# Substitutions in a minibinder against a MOSC domain-containing protein

The target was a MOSC domain-containing protein from Alphaproteobacteria.

Target sequence: MPIIEAINITSKSDQETFYVKQAYLEKNKGIVNDRYYGNFKTKKEQVTLIDIEEIDSFNSSIGADIDHKDFRRNIIISGLKICEMIGERIKINDSILKIHEICQPCNYLQKKLNSPNLVKKLINKSGVRAEILSSGYIEVGSKIIKIK

Starting binder sequence: MKNSPIPLKEVEPPAKGTSQYEAEVESSQGKFKANIIVVKKPKILSILVVDKKGKVANFLLLKKVDDQVEIVDKVGDVDIKLLKELVDEWAKEN

The two are predicted to dock like this:
């Protein structure tokens, strides 16, 4: 059963993210009080998602214990390979998201690891950017449903 | 928010139907900065309080349904002066 494992946000891109238990996804805007909220270049960049299995596999492969939030993807999920769902939609409670594009490894993680060879292991595996098509609350443990 | 117990600086809102404010808030641990977002429909108040380095001291997400205020999420335990009063004024105004 695909579910939300964790949610993290931050008000500014140069700041550490923090875990929340619930969030409000607002259509065409993003997560309220998140750095992308009303502050994105294209509709594709309203919210980000990553599957926890990729995070855990990466940590294991390099012998690390990097906190899941330090991958800086808003919604951490399990039970779906989200990077294989480009162009598809998911539903979480009342919220519908369209998966637009792969989100490649970020500068924050690259600086933390100080090793470009390690970051290469995350290419095409470090999550996706999404558009919010309908508003709704989400929470840790929310079920994720693939649609169309 | 017209009657805020904490001085607010209204900033350019991130979206239509939304107001955004910045504020300096007081605690026993010193001064913090707050980012406050008010969404009109649905009725939401979100308050994010950070220290000078941007580390989160408090996060609050509230909704109001049928004149009832519900805490959707709350993170952090730093006691922010007048935070309850700020929430109460939001609830009266919305």
């Amino acid at each position: 059963m695909p579910i939300i494992e964790a949610i993290n946000i931050t008000s500014k891109s140069d700041q550490e993210t923090f875990y929340v238990k619930q969030a409000y996804l607002e259509k065409n805007k993003g997560i309220v009080n998140d750095r992308y909220y009303g502050n994105f270049k294209t509709k594709k960049e309203q919210v980000t998602l990553i599957d926890i299995e990729e995070i855990d596999s990466f940590n294991s492969s390099i012998g690390a214990d990097i906190d899941h939030k330090d991958f800086r993807r808003n919604i951490i999920i399990s039970g779906l390979k989200i990077c294989e769902m480009i162009g598809e939609r998911i539903k979480i409670n009342d919220s519908i998201l369209k998966i637009h594009e792969i989100c490649q490894p970020c500068n924050y993680l690259q600086k933390k690891l100080n090793s470009p060879n390690l970051v290469k292991k995350l290419i095409n595996k470090s999550g996706v950017r999404a558009e919010i098509l309908s508003s709704g609350y989400i929470e840790v443990g929310s079920k994720i449903i693939k649609i169309k | 928010m017209k009657n805020s117990p904490i001085p607010l600086k209204e900033v350019e809102p991130p979206a239509k139907g939304t107001s955004q404010y910045e504020a300096e808030v007081e605690s026993s641990q010193g001064k913090f900065k707050a980012n406050i977002i008010v969404v009109k429909k649905p009725k939401i108040l979100s308050i994010l309080v950070v220290d000078k380095k941007g580390k989160v001291a408090n996060f609050l997400l509230l909704k109001k349904v049928d004149d009832q205020v519900e805490i959707v999420d709350k993170v952090g335990d730093v006691d922010i002066k007048l935070l309850k009063e700020l929430v109460d004024e939001w609830a009266k105004e919305n």

All structures here were generated by a model, and every effect on binding was predicted from them rather than measured.

## Round 1: Ile37Trp

Ile37Trp, in the binder's second strand, had a strongly negative predicted effect. The isoleucine had rested against Val32, Asn33 and Tyr37 of the target, whereas the tryptophan variant could not be placed reliably. The large indole ring was probably too much for this space. The starting sequence remained the working design.

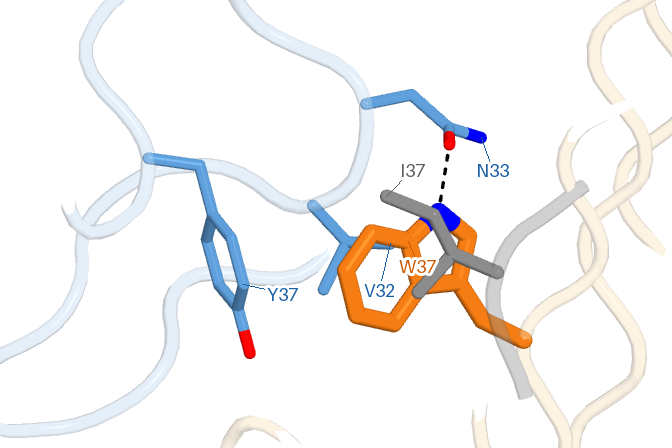
Ile37Trp, with the old side chain in gray, the new one in orange, and target Val32, Asn33 and Tyr37 in blue. Throughout, dashed lines are the polar contacts of just the one model drawn; the text follows the consensus of the predictions, so the two can differ.

## Round 2: Ile37Lys

The predicted effect of Ile37Lys was also strongly negative. No dependable binding arrangement emerged with lysine in place of the isoleucine that had met target Val32, Asn33 and Tyr37. Burying a charge is costly, and a long, charged side chain may have been ill suited to this partly nonpolar patch.

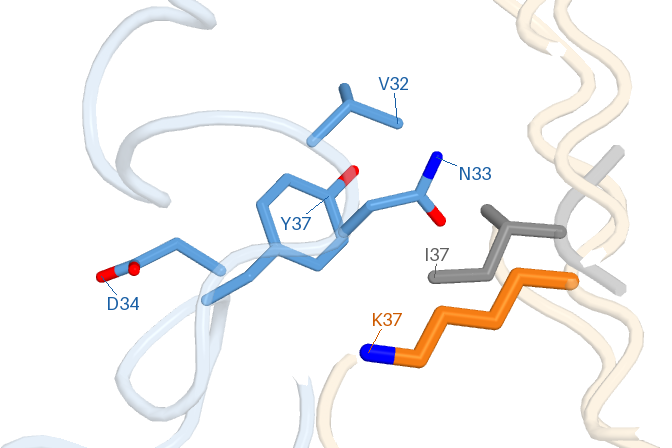
Ile37Lys beside target Val32, Asn33, Asp34 and Tyr37.

## Round 3: Ile44Phe

In the binder's third strand, Ile44Phe produced a large negative predicted effect. Isoleucine had lain against target Tyr24 and Tyr137, but with phenylalanine the modelled complex was uncertain. Aromatic rings can pair well with tyrosines, given enough room and a suitable angle, and one of these may have been lacking.

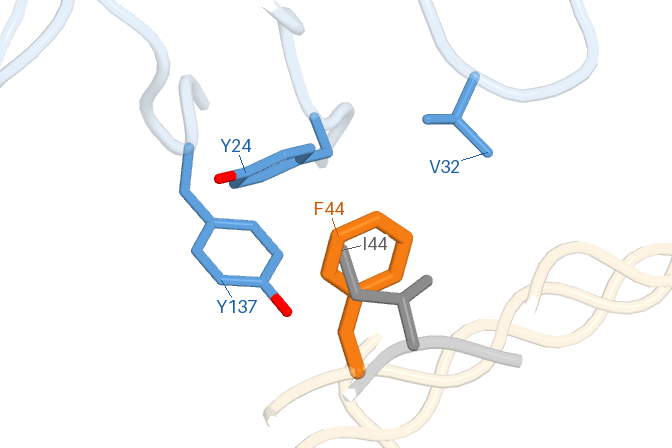
Ile44Phe with target Tyr24, Val32 and Tyr137.

## Round 4: Leu61Ile

Leu61Ile, in the binder's fourth strand, was strongly negative in its predicted effect. Leucine had touched target Ala23, and the variant had no convincing fit to the target. The two residues are isomers, but isoleucine branches closer to the backbone, which suggested that shape mattered here as well as hydrophobicity.

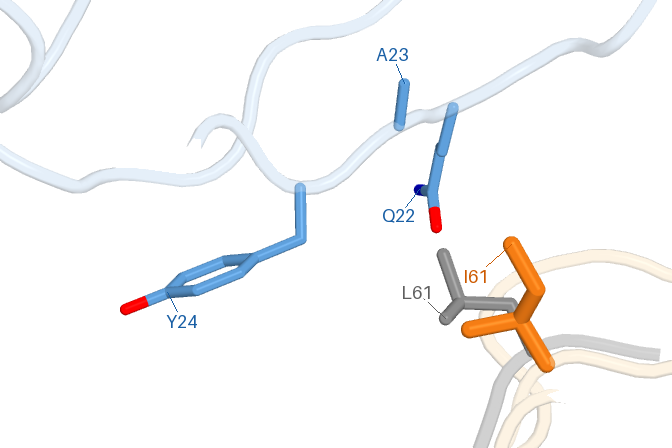
Leu61Ile near target Gln22, Ala23 and Tyr24.

## Round 5: Asn35Tyr

Asn35Tyr, in the binder's second strand, had a strongly positive predicted effect. Asparagine had formed a hydrogen bond with target Asn33. Tyrosine stayed linked to that residue through a backbone hydrogen bond and also lay against target Ser11 and Lys12. Elsewhere, binder Thr18 gained contact with target Tyr37, and binder Val75 with target Phe18.

A tyrosine ring can cover the hydrocarbon part of a lysine while its hydroxyl tolerates polar surroundings. The benefit plausibly came from widening the interface while retaining a polar anchor. This variant became the working design.

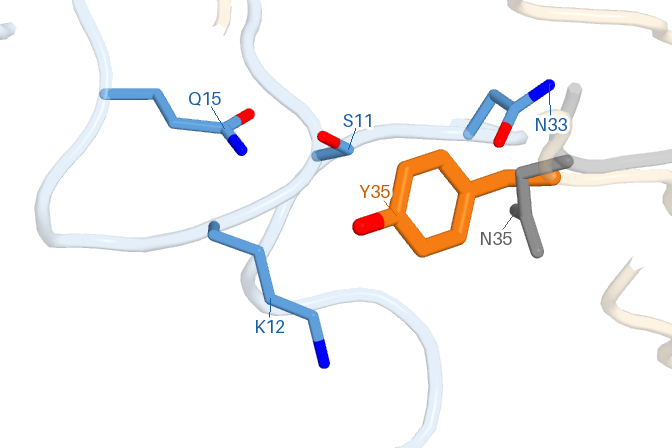
Asn35Tyr among target Ser11, Lys12, Gln15 and Asn33.

## Round 6: Val11Leu

Made on the design now carrying Tyr35, Val11Leu gave a sharply negative predicted effect. Neither residue at this binder loop position touched the target consistently. Binder Asp73 gained contact with target Gln22, but binder Thr18 parted from target Tyr37, and binder Val75 from target Phe18. Local contacts did not explain the result, so the cause may have been indirect.

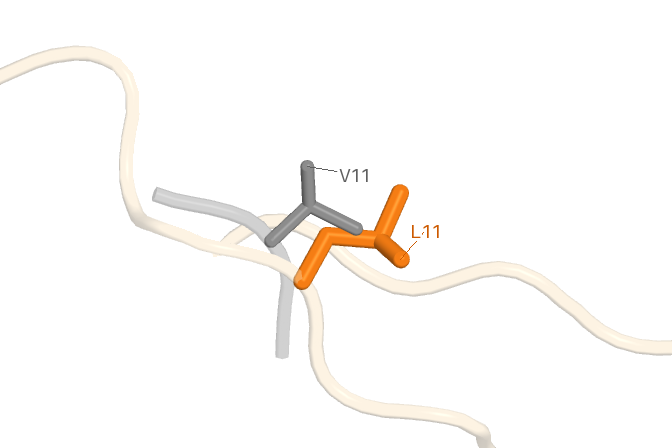
Val11Leu, with no target residue close enough to be drawn.

## Round 7: Pro42Leu

A large negative predicted effect followed Pro42Leu. Proline, in the loop between the binder's second and third strands, had sat against target Tyr24, and the leucine variant found no trustworthy position. Proline both restricts the backbone and fits well against aromatic rings, and losing either property could have mattered.

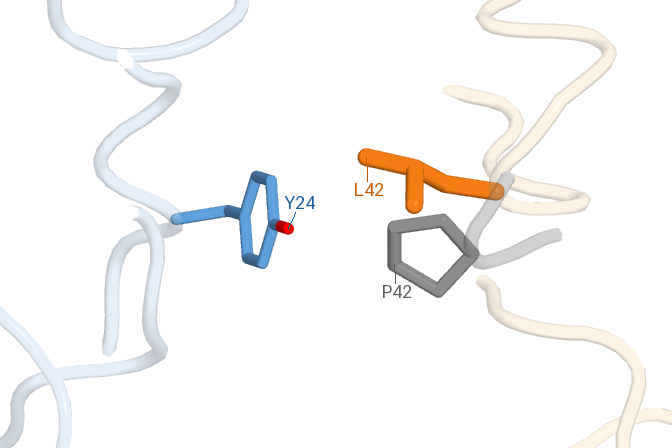
Pro42Leu next to target Tyr24.

## Round 8: Ile44Arg

For Ile44Arg, the predicted effect was strongly negative. Where isoleucine had engaged target Tyr24 and Tyr137, arginine left the binding geometry unresolved. With both an aromatic and a charged replacement faring poorly, this site appeared to prefer a compact aliphatic side chain. Isoleucine's branching at the beta carbon also suits a strand.

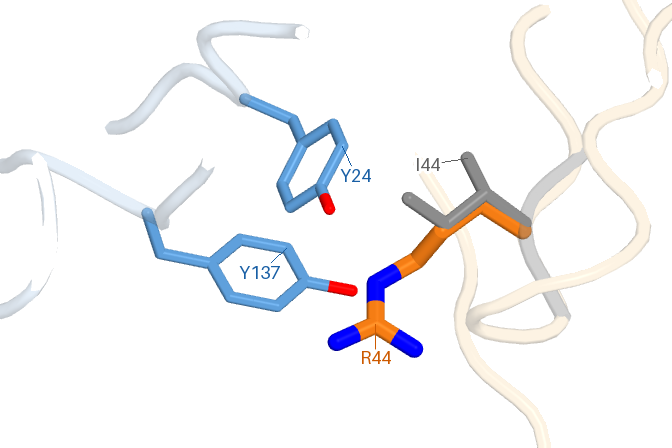
Ile44Arg laid onto the earlier design's pose, with target Tyr24 and Tyr137.

## Round 9: Asp73Leu

Asp73Leu, in the binder's fifth strand, had a heavily negative predicted effect. Aspartate had touched target Lys21 and hydrogen-bonded to its backbone, while the variant yielded no reliable complex. A leucine side chain is similar in size but offers neither hydrogen bonding nor a negative charge, so polarity was probably what this position needed.

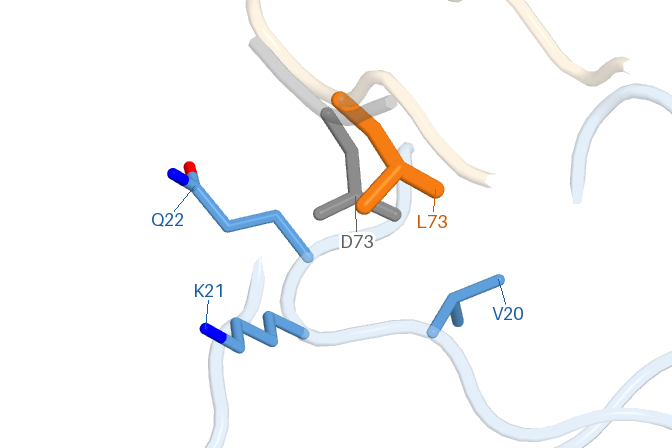
Asp73Leu superimposed on the earlier design's pose, beside target Val20, Lys21 and Gln22.

## Round 10: Gln20Ala

With Gln20Ala, in the binder's first strand, the predicted effect was large and negative. Glutamine had leaned on target Tyr37, but alanine made no lasting contact. Binder Thr18 also lost target Tyr37, binder Tyr35 lost target Ser11, and binder Val75 lost target Phe18. The longer side chain may have helped to seat the binder as a whole.

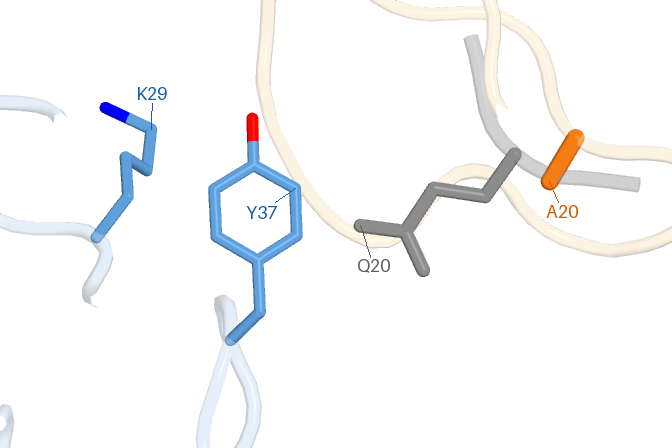
Gln20Ala with target Lys29 and Tyr37.

## Round 11: Lys63Tyr

Lys63Tyr, in the binder's fourth strand, brought a strongly negative predicted effect. Both side chains contacted target Tyr137. Binder Asp73 gained a hydrogen bond to the backbone of target Gln22, but binder Ser46 lost its backbone hydrogen bond to target Asn33, and binder Val75 left target Phe18. Accommodating a rigid ring may have shifted the binder at the expense of distant contacts.

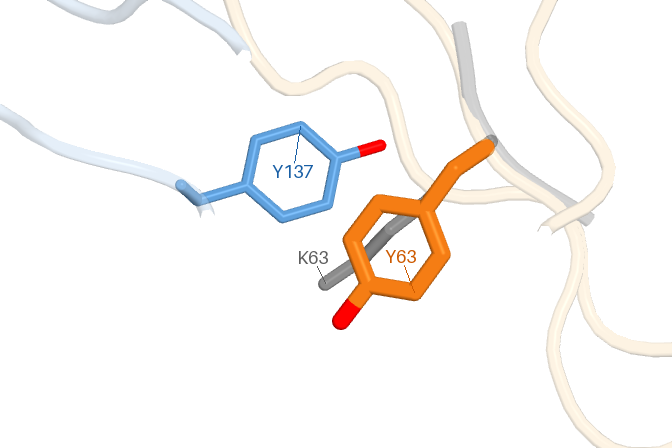
Lys63Tyr beside target Tyr137.

## Round 12: Gly54Tyr

The loop substitution Gly54Tyr had a large negative predicted effect. Glycine had only grazed target Gln15 and Glu16, whereas tyrosine settled against target Lys12 and Gln15. Binder Lys55 also gained a salt bridge with target Glu16, although binder Val75 lost target Val20.

The added contacts did not account for the outcome. Glycine allows backbone angles that strain other residues, and the loop may have depended on that freedom.

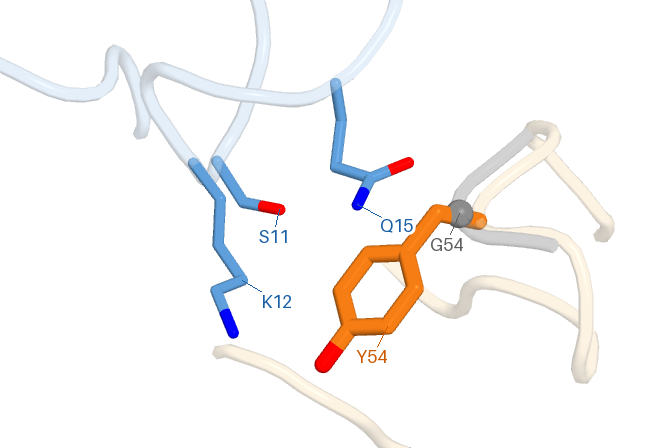
Gly54Tyr near target Ser11, Lys12 and Gln15.

## Round 13: Ile37Met

The predicted effect of Ile37Met was sharply negative. Methionine kept isoleucine's contacts with target Asn33 and Tyr37 but lost target Val32, which binder Val39 and Ile44 now touched. Binder Tyr35 gained a hydrogen bond to target Gln15. However, binder Tyr35 and Ser46 both lost their backbone hydrogen bonds to target Asn33, and binder Val75 lost target Phe18. The longer, unbranched side chain seemed to disturb the neighboring strands' fit despite being hydrophobic.

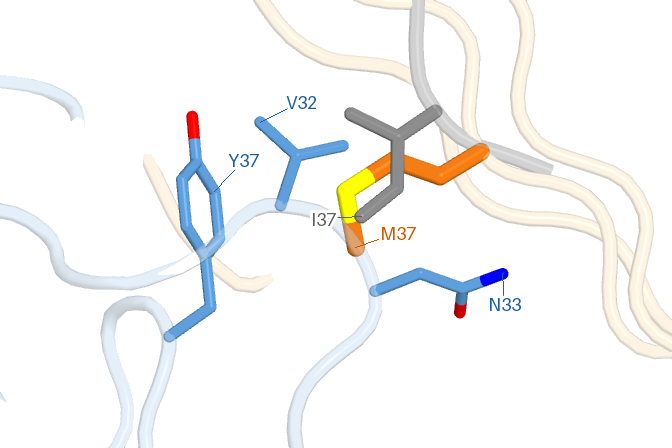
Ile37Met with target Val32, Asn33 and Tyr37.

## Round 14: Glu22Arg

In the binder's first strand, Glu22Arg gave a strongly negative predicted effect. Glutamate had made only marginal contact with target Lys12, and arginine put a positive charge close to that lysine. Repulsion was a likely cause, since charges act on each other without tight packing.

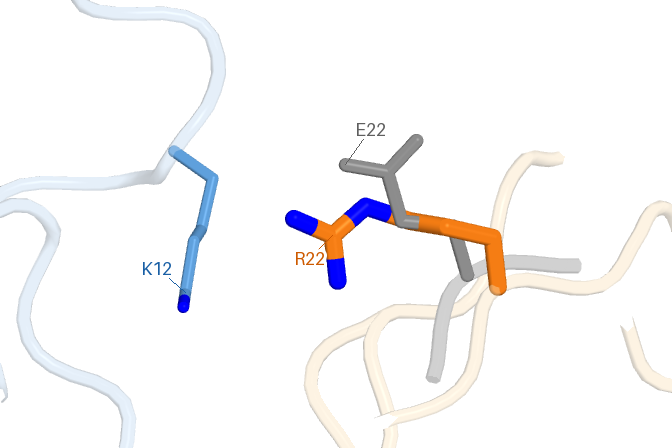
Glu22Arg near target Lys12.

## Round 15: Ile37Val

Ile37Val had a positive predicted effect. Valine touched target Val32, Asn33 and Tyr37 just as isoleucine had, so the contacts alone did not explain the gain. It retains the beta branch while being one carbon smaller. Alongside the tryptophan, lysine and methionine results, this suggested a tight site best served by a short, branched, nonpolar residue. Val37 joined Tyr35 in the working design.

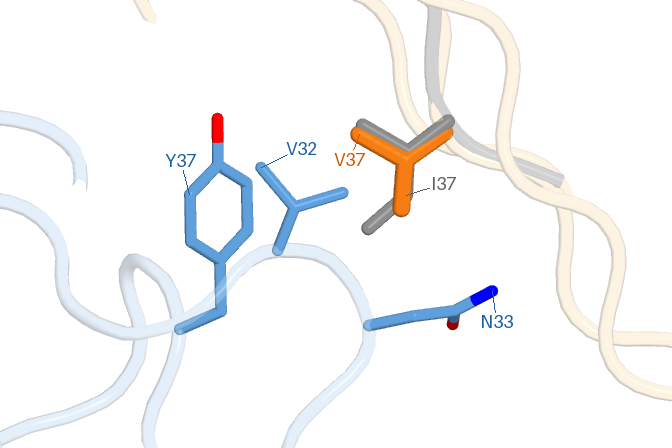
Ile37Val against target Val32, Asn33 and Tyr37.

## Round 16: Ile47Lys

On the updated working design, Ile47Lys produced a large negative predicted effect. This isoleucine in the binder's third strand had scarcely reached target Asn33, yet the lysine variant could not be positioned with confidence. Side chains alternate faces along a strand, and binder Ser46 and Leu48 both faced the target. Ile47 may therefore have supported the binder's own core, where a charge would be disruptive.

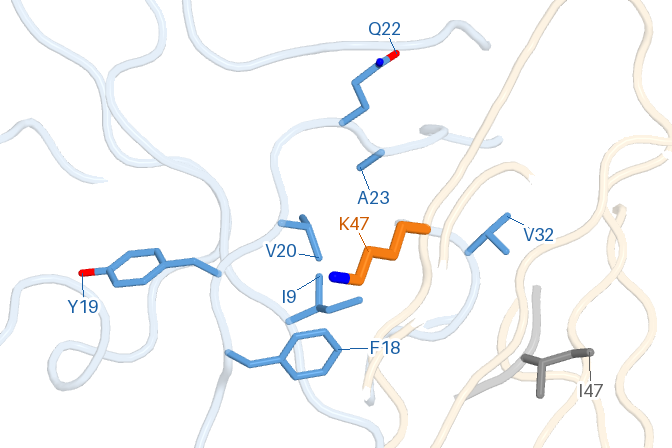
Ile47Lys laid onto the earlier design's pose, with target residues including Ile9, Phe18, Val20 and Val32.

## Round 17: Val39His

Val39His, in the binder's second strand, was strongly negative in its predicted effect. Valine had rested on target Glu26, and histidine left the interface poorly defined. Histidine can hydrogen-bond with glutamate, but its larger, polar ring may have fitted this spot less well than a small, strand-favoring side chain.

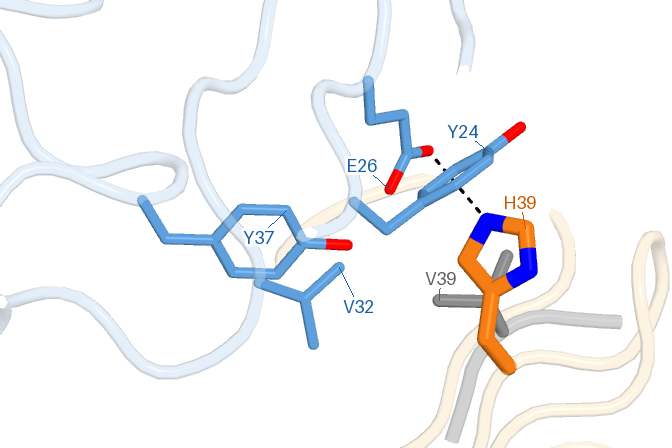
Val39His among target Tyr24, Glu26, Val32 and Tyr37.

## Round 18: Val72Glu

A strongly negative predicted effect came from Val72Glu, in the binder's fifth strand. Glutamate preserved valine's backbone hydrogen bond to target Gln22 and its packing with target Gln22 and Tyr137. Binder Leu61 additionally reached target Tyr137, and binder Asp73 hydrogen-bonded to the backbone of target Gln22. These contacts offered no clear explanation, although partly burying a charge might have been costly. The substitution was not kept.

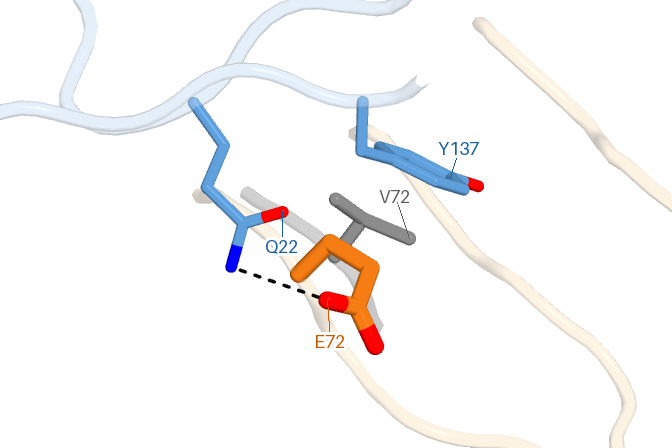
Val72Glu beside target Gln22 and Tyr137.

## The resulting design

The best design carried Asn35Tyr+Ile37Val. Its predicted binding was far better than that of the starting design, and its interface was modelled with confidence.

Final binder sequence: MKNSPIPLKEVEPPAKGTSQYEAEVESSQGKFKAYIVVVKKPKILSILVVDKKGKVANFLLLKKVDDQVEIVDKVGDVDIKLLKELVDEWAKEN

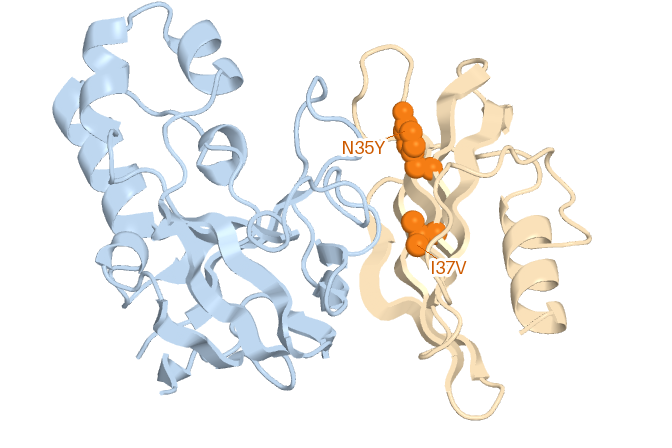
The whole final complex, with the target in pale blue, the binder in pale orange, and the side chains of Asn35Tyr+Ile37Val as orange spheres.

## What this target wants from a binder

The predictions favored tyrosine at binder position 35, covering target Ser11 and Lys12, and a small, branched valine at position 37, against target Val32, Asn33 and Tyr37. They also favored keeping the backbone hydrogen bonds from binder Tyr35 and Ser46 to target Asn33.

Compact nonpolar residues were preferred over the alternatives tried across much of the interface. Binder Val39 met target Glu26, binder Pro42 and Ile44 met target Tyr24, binder Leu61 met target Ala23, and binder Ile44 and Val72 met target Tyr137. Binder Leu48, Val56, Phe59 and Val75 formed a hydrophobic group around target Phe18, although they were never varied.

Among polar residues, the predictions favored binder Gln20 against target Tyr37, binder Lys63 against target Tyr137, and binder Asp73 bonded to the backbone of target Lys21.

They disfavored long or bulky replacements at binder positions 37, 39 and 44, new charges at nonpolar strand positions, and a positive charge near target Lys12. They also argued for caution at binder Val11, Ile47 and Gly54, where substitutions carried large predicted costs despite little or no original contact with the target.